# Designing a minibinder for a DUF2141 domain protein

The target is a DUF2141 domain-containing protein from unclassified Ideonella.

Target sequence: MPPRFSLPLLPATLLAAALAGPACAATLTIEVQQVATAQGNLMVAIYDQADQWLKTPLRGLRQAAVAGTMTLQVPDMPEGDYAVSLFLDRNGNGKLDTNPLGMPTEPYAFSNDAAGAYGPPRYEQARFSVQGDTRAVIHLP

Starting binder: DNEDEEISEKEYEKLLEKLKEMIETMKKNGGMGPKMLEMLKEIYELVKRRASGREVRKNLRKFMKLLKKNKEIYERMNQ

Here is the predicted structure of the unmutated complex.
Amino acid sequence: MPPRFSLPLLPATLLAAALAGPACAATLTIEVQQVATAQGNLMVAIYDQADQWLKTPLRGLRQAAVAGTMTLQVPDMPEGDYAVSLFLDRNGNGKLDTNPLGMPTEPYAFSNDAAGAYGPPRYEQARFSVQGDTRAVIHLP
Amino acid sequence: DNEDEEISEKEYEKLLEKLKEMIETMKKNGGMGPKMLEMLKEIYELVKRRASGREVRKNLRKFMKLLKKNKEIYERMNQ
């Protein structure tokens, strides 16, 4: 039977690591309310750079639509600032559909329920902070 | 088109129908901005009162320019 003194150091080290926690990583919960249909997919894009807002996301997520309230869990998010765009892709083509005039014909929304006066919001309007486990609540129109 | 060209009664009715559809689309899908929706509703009222072709086309052109500027942003959201 090996000496138990070599084991107490490991449990204490593990306890200290557990108390320190993953200070640089968090779970982001995106709660989407007012989903009108269970048809298609909820398409979610997470951005972490203002100059990439609505251009190149950090992460893209796809989840089968459920009417009412949907929750998406995004583990291992570094602490910092983010913004989210999302839309309901009812026909499953992976795209935010528009009519010939270029008007979106599928519901879409942004973090903080942000809206610009004449179009999509600026990054700063949609930006929120992840400092530990965070919930972002977004309403589809 | 010539901005001074008159709008026929049938053209006014078609414009009202299309504008109503656009307003409902914008309200239903969100995120285009409250001033875009306001502008579209104002154009609807112009057409409802049979404003001149010049006034209607000027306001439609203004709305369409803003919509085109936003079109590229909406298309990028598909990436």

All structures and outcomes here are computed predictions, untested by experiment.

## Trial 1: p.Met26Phe + p.Lys27Leu + p.Met32Leu

Problem: How do these hydrophobic replacements in helix 1 and the following loop compare with the template, the best design so far?

Solution: Predicted binding is about the same. Phe26 only grazes target Met103, and position 27 still makes no steady contact. Leu32 gives up methionine's packing on target Met103 and Pro104, suggesting that it is dispensable.

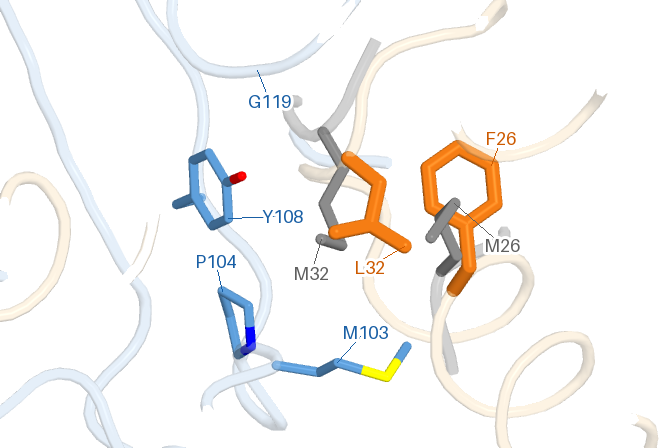
Changes p.Met32Leu and p.Met26Phe by target Met103, Pro104, Tyr108 and Gly119, with old side chains gray, new ones orange and target residues blue. In every panel, a dashed line is a polar contact in that particular model; only those that persist from model to model count as bonds in the text.

## Trial 2: p.Thr25Ile + p.Gly33Gln + p.Lys35Ile

Problem: What comes of changing helix 1, the loop and helix 2 together?

Solution: The design scores level with the template. The pose shifts, taking binder position 25 from target Met103 to Asn99, Pro100 and Leu101. Gln33 hydrogen-bonds to target Tyr108, while Ile35 loses a backbone bond to target Ala117. Gains and losses may cancel.

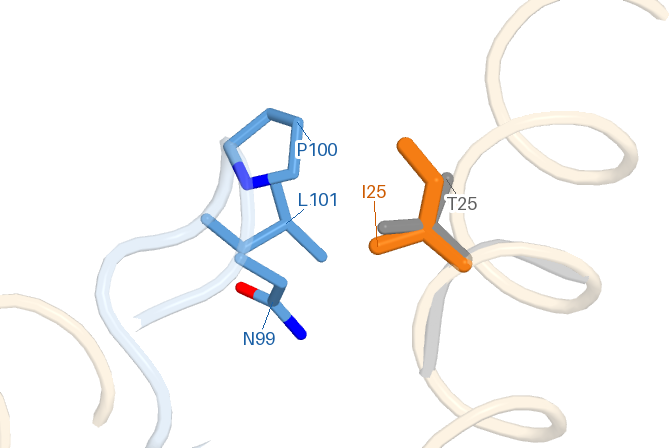
Change p.Thr25Ile by target Asn99, Pro100 and Leu101, with the old binder overlaid on the new pose.

## Trial 3: p.Gly31Arg + p.Arg76Ala

Problem: What if the loop gains an arginine and helix 3 loses one?

Solution: Predicted binding is stronger, and this becomes the template. Where glycine hardly touched, Arg31 packs on target Tyr108, forms a salt bridge with Asp113 and hydrogen-bonds to the His139 backbone. That reach and charge plausibly outweigh losing binder Arg76's contacts with target Leu54 and Lys55.

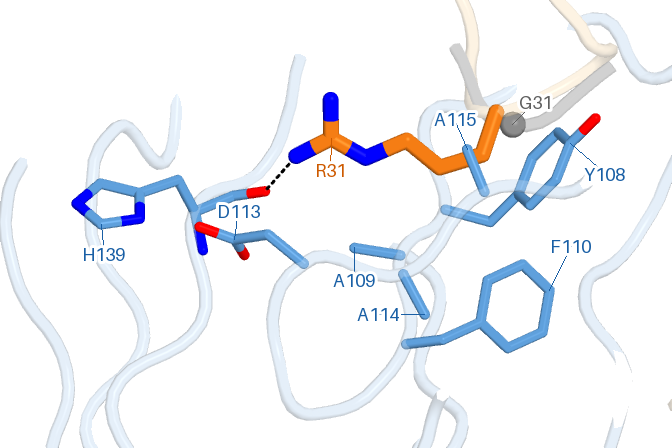
Change p.Gly31Arg by target Tyr108, Asp113 and His139.

## Trial 4: p.Asn29His + p.Arg31Leu + p.Lys35Met

Problem: How does the binder fare with a leucine in the loop and changes in both flanking helices?

Solution: It scores far below the template. Leu31 still meets target Tyr108, but its short, nonpolar side chain loses the bonds to Asp113 and His139, a likely cost. His29 gains contacts with target Thr105 and Glu106, and Met35 keeps lysine's contacts.

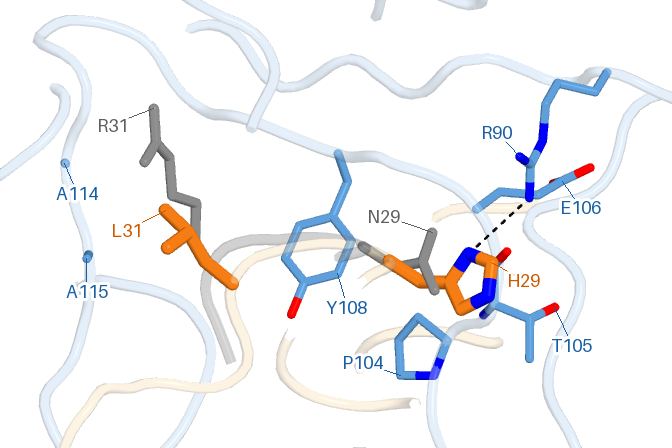
Changes p.Arg31Leu and p.Asn29His by target Thr105, Glu106 and Tyr108.

## Trial 5: p.Gly30Leu + p.Leu67Pro + p.Ala76Thr

Problem: What follows from a loop leucine plus proline and threonine in helix 3?

Solution: Predicted binding is much weaker, with no reliable pose to inspect. Binder positions 30 and 76 made little contact, whereas Leu67 lay against target Leu101 and Met103. Proline lacks a backbone NH and may disrupt the helix there.

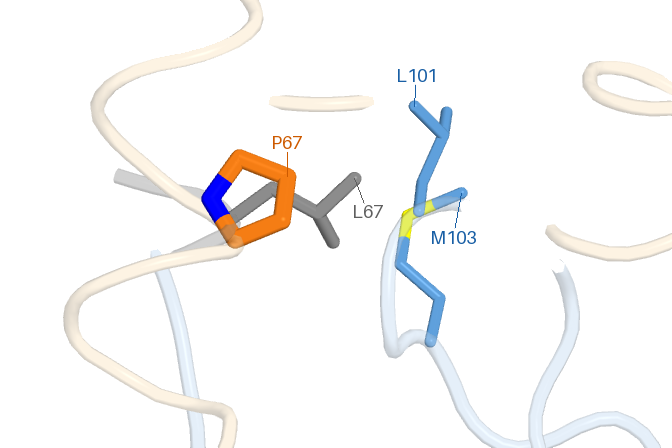
Change p.Leu67Pro with target Leu101 and Met103.

## Trial 6: p.Met32Phe + p.Tyr74Leu + p.Met77Lys

Problem: What happens when the loop gains a ring while helix 3 loses one and takes on a charge?

Solution: The result scores far below the template. Leu74 loses tyrosine's contacts with target Pro104 and Tyr108, and Lys77 leaves target Leu96 and Phe110, a greasy patch that probably suits methionine better. Phe32 also drops backbone bonds to target Tyr108 and Gly119.

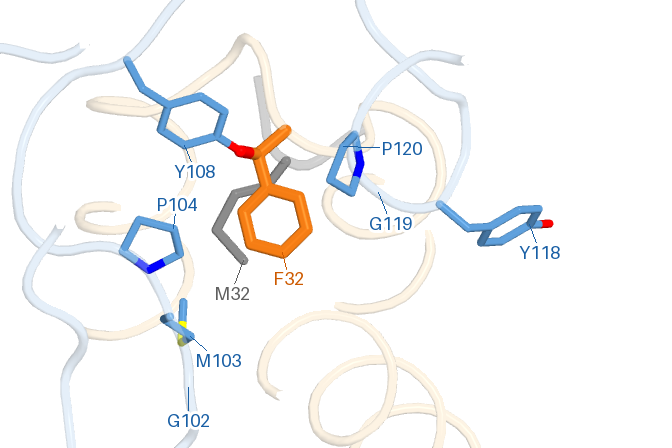
Change p.Met32Phe by target Met103, Pro104, Tyr108 and Gly119.

## Trial 7: p.Gly30Ile + p.Ile73Val

Problem: Does a larger loop residue with a smaller one in helix 3 matter?

Solution: Predicted binding is essentially unchanged. Val73 covers target Leu54 and Pro120 as isoleucine did, so the shorter branch seems sufficient. Ile30 merely brushes the target.

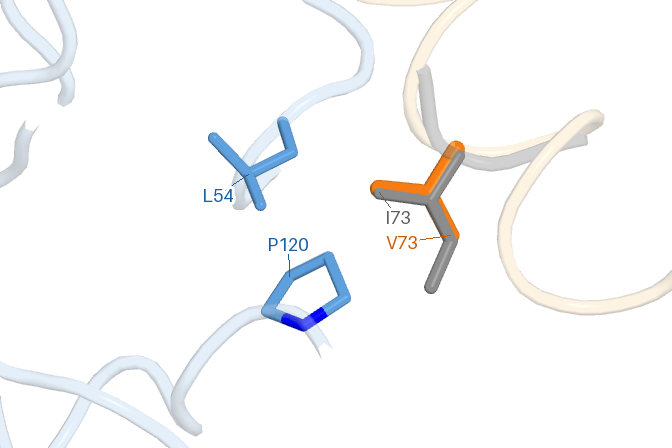
Change p.Ile73Val by target Leu54 and Pro120.

## Trial 8: p.Asn29Gly + p.Leu67Tyr

Problem: What do glycine ending helix 1 and tyrosine in helix 3 do?

Solution: They give much weaker predicted binding. Tyr67 hydrogen-bonds to the target Leu101 backbone but leaves Met103, as do binder Met22 and Thr25, and binder Arg31 loses its salt bridge. The ring may fit poorly here, or Gly29, though hardly in contact, may loosen its helix.

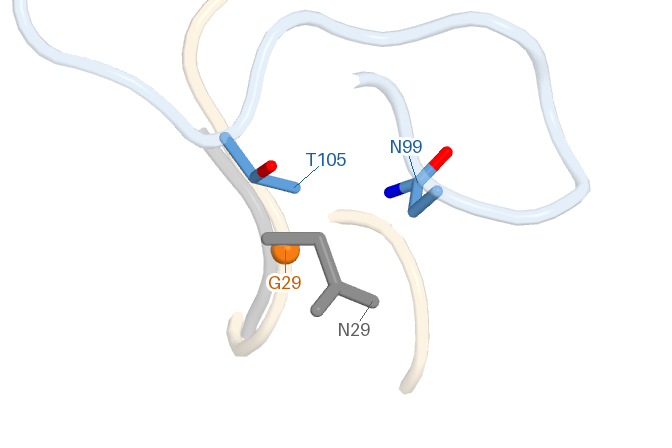
Change p.Asn29Gly by target Asn99 and Thr105, with the old binder overlaid on the new pose.

## Trial 9: p.Met64Leu + p.Asn70His

Problem: How do leucine and histidine compare at these helix 3 sites?

Solution: The pair scores far below the template. His70 keeps asparagine's hydrogen bond to the target Tyr118 backbone and adds packing on Gly119, but binder Leu66 loses Tyr118. Position 64 stays marginal, so crowding by the histidine ring is a possible cause.

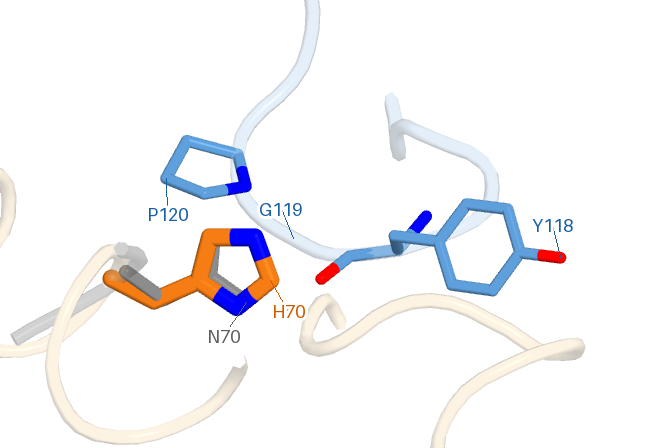
Change p.Asn70His by target Tyr118, Gly119 and Pro120.

## Trial 10: p.Leu66Trp + p.Asn70Ile + p.Asn78Val

Problem: What if helix 3 becomes more hydrophobic?

Solution: Predicted binding is far weaker. Trp66 packs on target Tyr118 as leucine did. Ile70 and Val78 touch the target but lose the asparagines' hydrogen bonds to its backbone at Tyr118 and Leu96, and packing apparently cannot compensate.

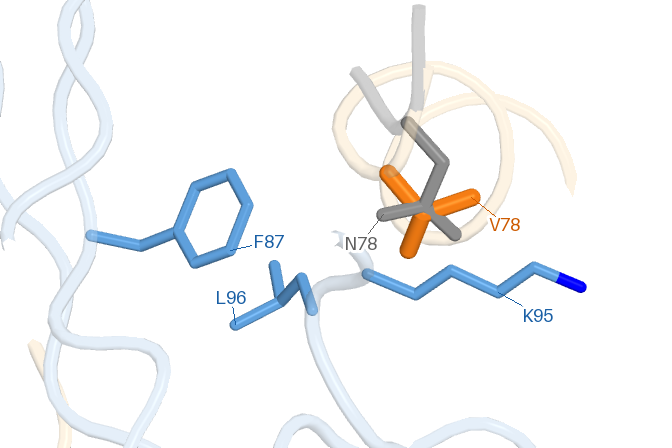
Change p.Asn78Val by target Phe87, Lys95 and Leu96.

## Trial 11: p.Pro34Val + p.Met64Gln + p.Asn70Tyr

Problem: How does valine starting helix 2 combine with glutamine and tyrosine in helix 3?

Solution: The combination scores below the template. Val34 gains a backbone bond to target Ala117, and Gln64 stays peripheral. Bulky Tyr70, the likelier liability, loses the bond to the target Tyr118 backbone, while binder Tyr74 loses its bond to target Tyr108.

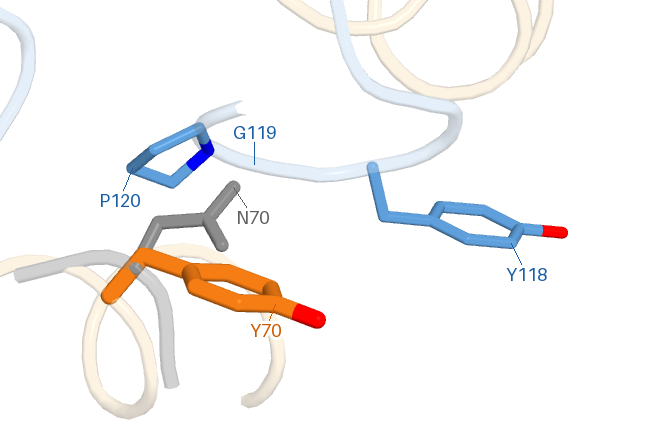
Change p.Asn70Tyr by target Tyr118, Gly119 and Pro120.

## Trial 12: p.Pro34Leu + p.Asn70Gln

Problem: What about leucine starting helix 2 and a longer amide in helix 3?

Solution: Predicted binding is weaker. Leu34 makes backbone bonds with target Gly116 and Ala117, and Gln70 keeps the bond to target Tyr118. However, binder Arg31 loses its salt bridge and binder Ile73 leaves target Leu54. Size may matter at position 70 even when the hydrogen bond survives.

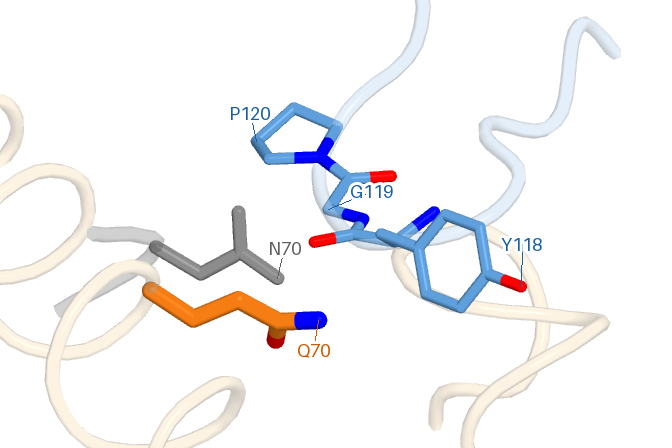
Change p.Asn70Gln by target Tyr118, Gly119 and Pro120.

## Trial 13: p.Leu67Met + p.Tyr74Leu + p.Met77Glu

Problem: How does helix 3 respond to new hydrophobic residues and an acid?

Solution: The design scores far below the template. Glu77 hydrogen-bonds to target Tyr47 and Ser85 but abandons Leu96 and Phe110. Leu74 loses target Tyr108 and Pro120, and Met67 loses target Leu101. The polar gains seem a poor trade for this packing.

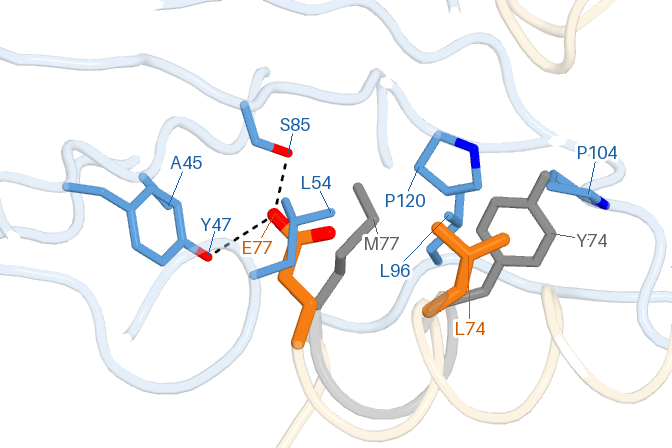
Changes p.Tyr74Leu and p.Met77Glu by target Tyr47, Leu54, Ser85, Leu96 and Pro104.

## Trial 14: p.Met22Trp + p.Met36Tyr

Problem: What happens when aromatics replace methionines in helices 1 and 2?

Solution: Predicted binding is weaker. Trp22 retains target Leu101 and Met103, and Tyr36 retains target Tyr118 while adding a backbone bond to Ala117. Neighbouring binder Met32 and Pro34 lose packing, perhaps displaced by the rings, but the contacts give no clear explanation.

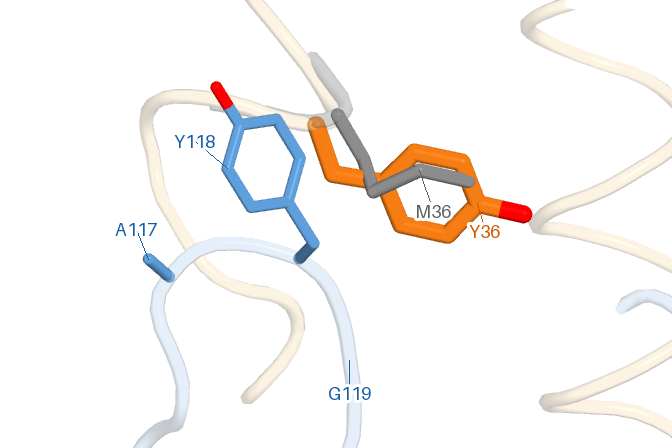
Change p.Met36Tyr by target Ala117, Tyr118 and Gly119.

## Trial 15: p.Met22Ala + p.Met32Ser + p.Asn78Ser

Problem: What do smaller side chains in helix 1, the loop and helix 3 bring?

Solution: The design scores above the template and replaces it. Ser32 trades methionine's broad packing for a side-chain hydrogen bond to the target Gly119 backbone, and binder Gly33 bonds to target Gly116. Ala22 keeps target Met103, and Ser78 preserves the bond to target Leu96. A closer loop fit may offset the loss of binder Arg31's salt bridge, though no change is isolated.

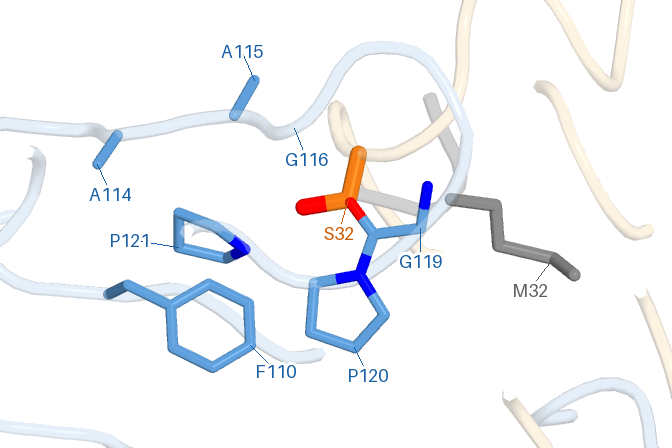
Change p.Met32Ser by target Gly116, Gly119 and Pro120.

## Trial 16: p.Glu5Ala + p.Leu66Ile

Problem: What is the effect of alanine near the N-terminus and isoleucine in helix 3?

Solution: Predicted binding holds steady, and the template stays. Binder position 5 has no lasting target contact, and Ile66 packs on target Tyr118 like the similarly sized leucine.

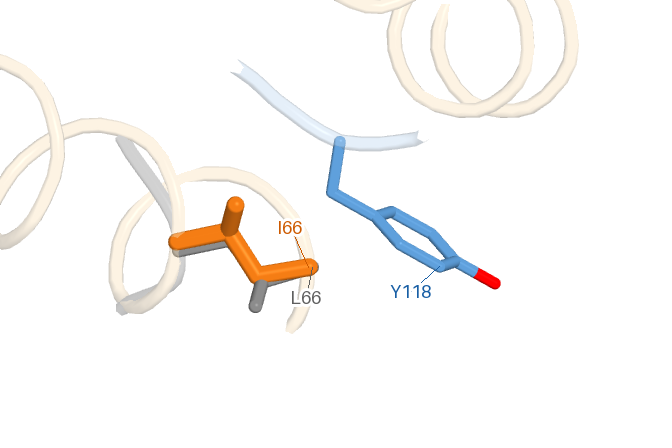
Change p.Leu66Ile by target Tyr118.

## Trial 17: p.Pro34Ile + p.Leu66Ile

Problem: What if isoleucines occupy both the start of helix 2 and position 66?

Solution: Predicted binding is stronger, and both changes are kept. Ile34, which has the backbone NH that proline lacks, bonds to the target Ala117 backbone. Binder Arg31 regains its salt bridge, and binder Ser32 bonds to target Gly116. Ile66 still packs on target Tyr118 and appeared neutral in trial 16, so Ile34 probably drives the gain. Valine and leucine made the same bond in lower-scoring designs, but those also replaced binder Asn70.

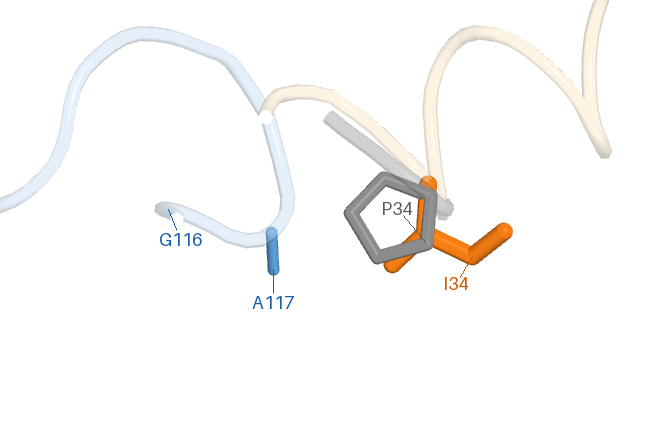
Change p.Pro34Ile by target Gly116 and Ala117.

## What this target wants from a binder

The best design carries the changes from trials 3, 15 and 17. It scores far above the start, with a confidently predicted interface.

Final binder: DNEDEEISEKEYEKLLEKLKEAIETMKKNGRSGIKMLEMLKEIYELVKRRASGREVRKNLRKFMKILKKNKEIYEAMSQ

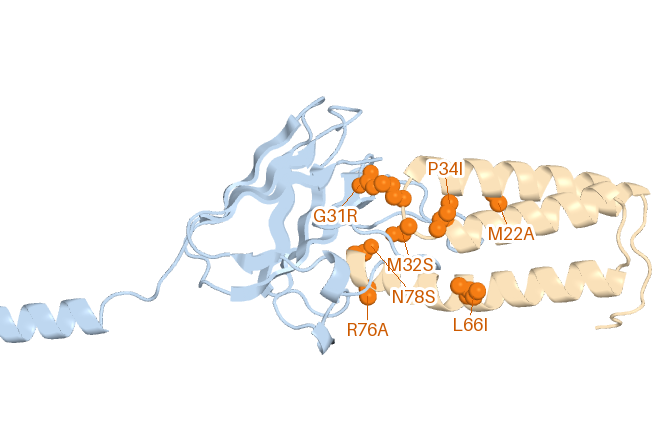
The final complex, with the target pale blue, the binder pale orange and changed side chains as orange spheres.

The predictions favor hydrophobic contacts along helix 3: residue 66 on target Tyr118, Leu67 on target Leu101 and Met103, isoleucine or valine at 73 on target Leu54 and Pro120, and Tyr74 and Met77 around target Leu96. Helix 1 covers target Met103, while binder Lys35 and Met36 rest on target Tyr118.

They also favor compact polar side chains that bond to the target's backbone: Asn29, Ser32, Asn70, and serine or asparagine at 78. Binder Arg31 reaches target Asp113 and His139, and a free backbone NH at binder position 34 suits target Ala117.

Lower-scoring designs suggest avoiding proline within helix 3, bulkier replacements for Asn70, leucine at 31 or 74, charge at 77, and aromatics at 22, 36 or 67. These changes all came in combinations, so each warning is an inference.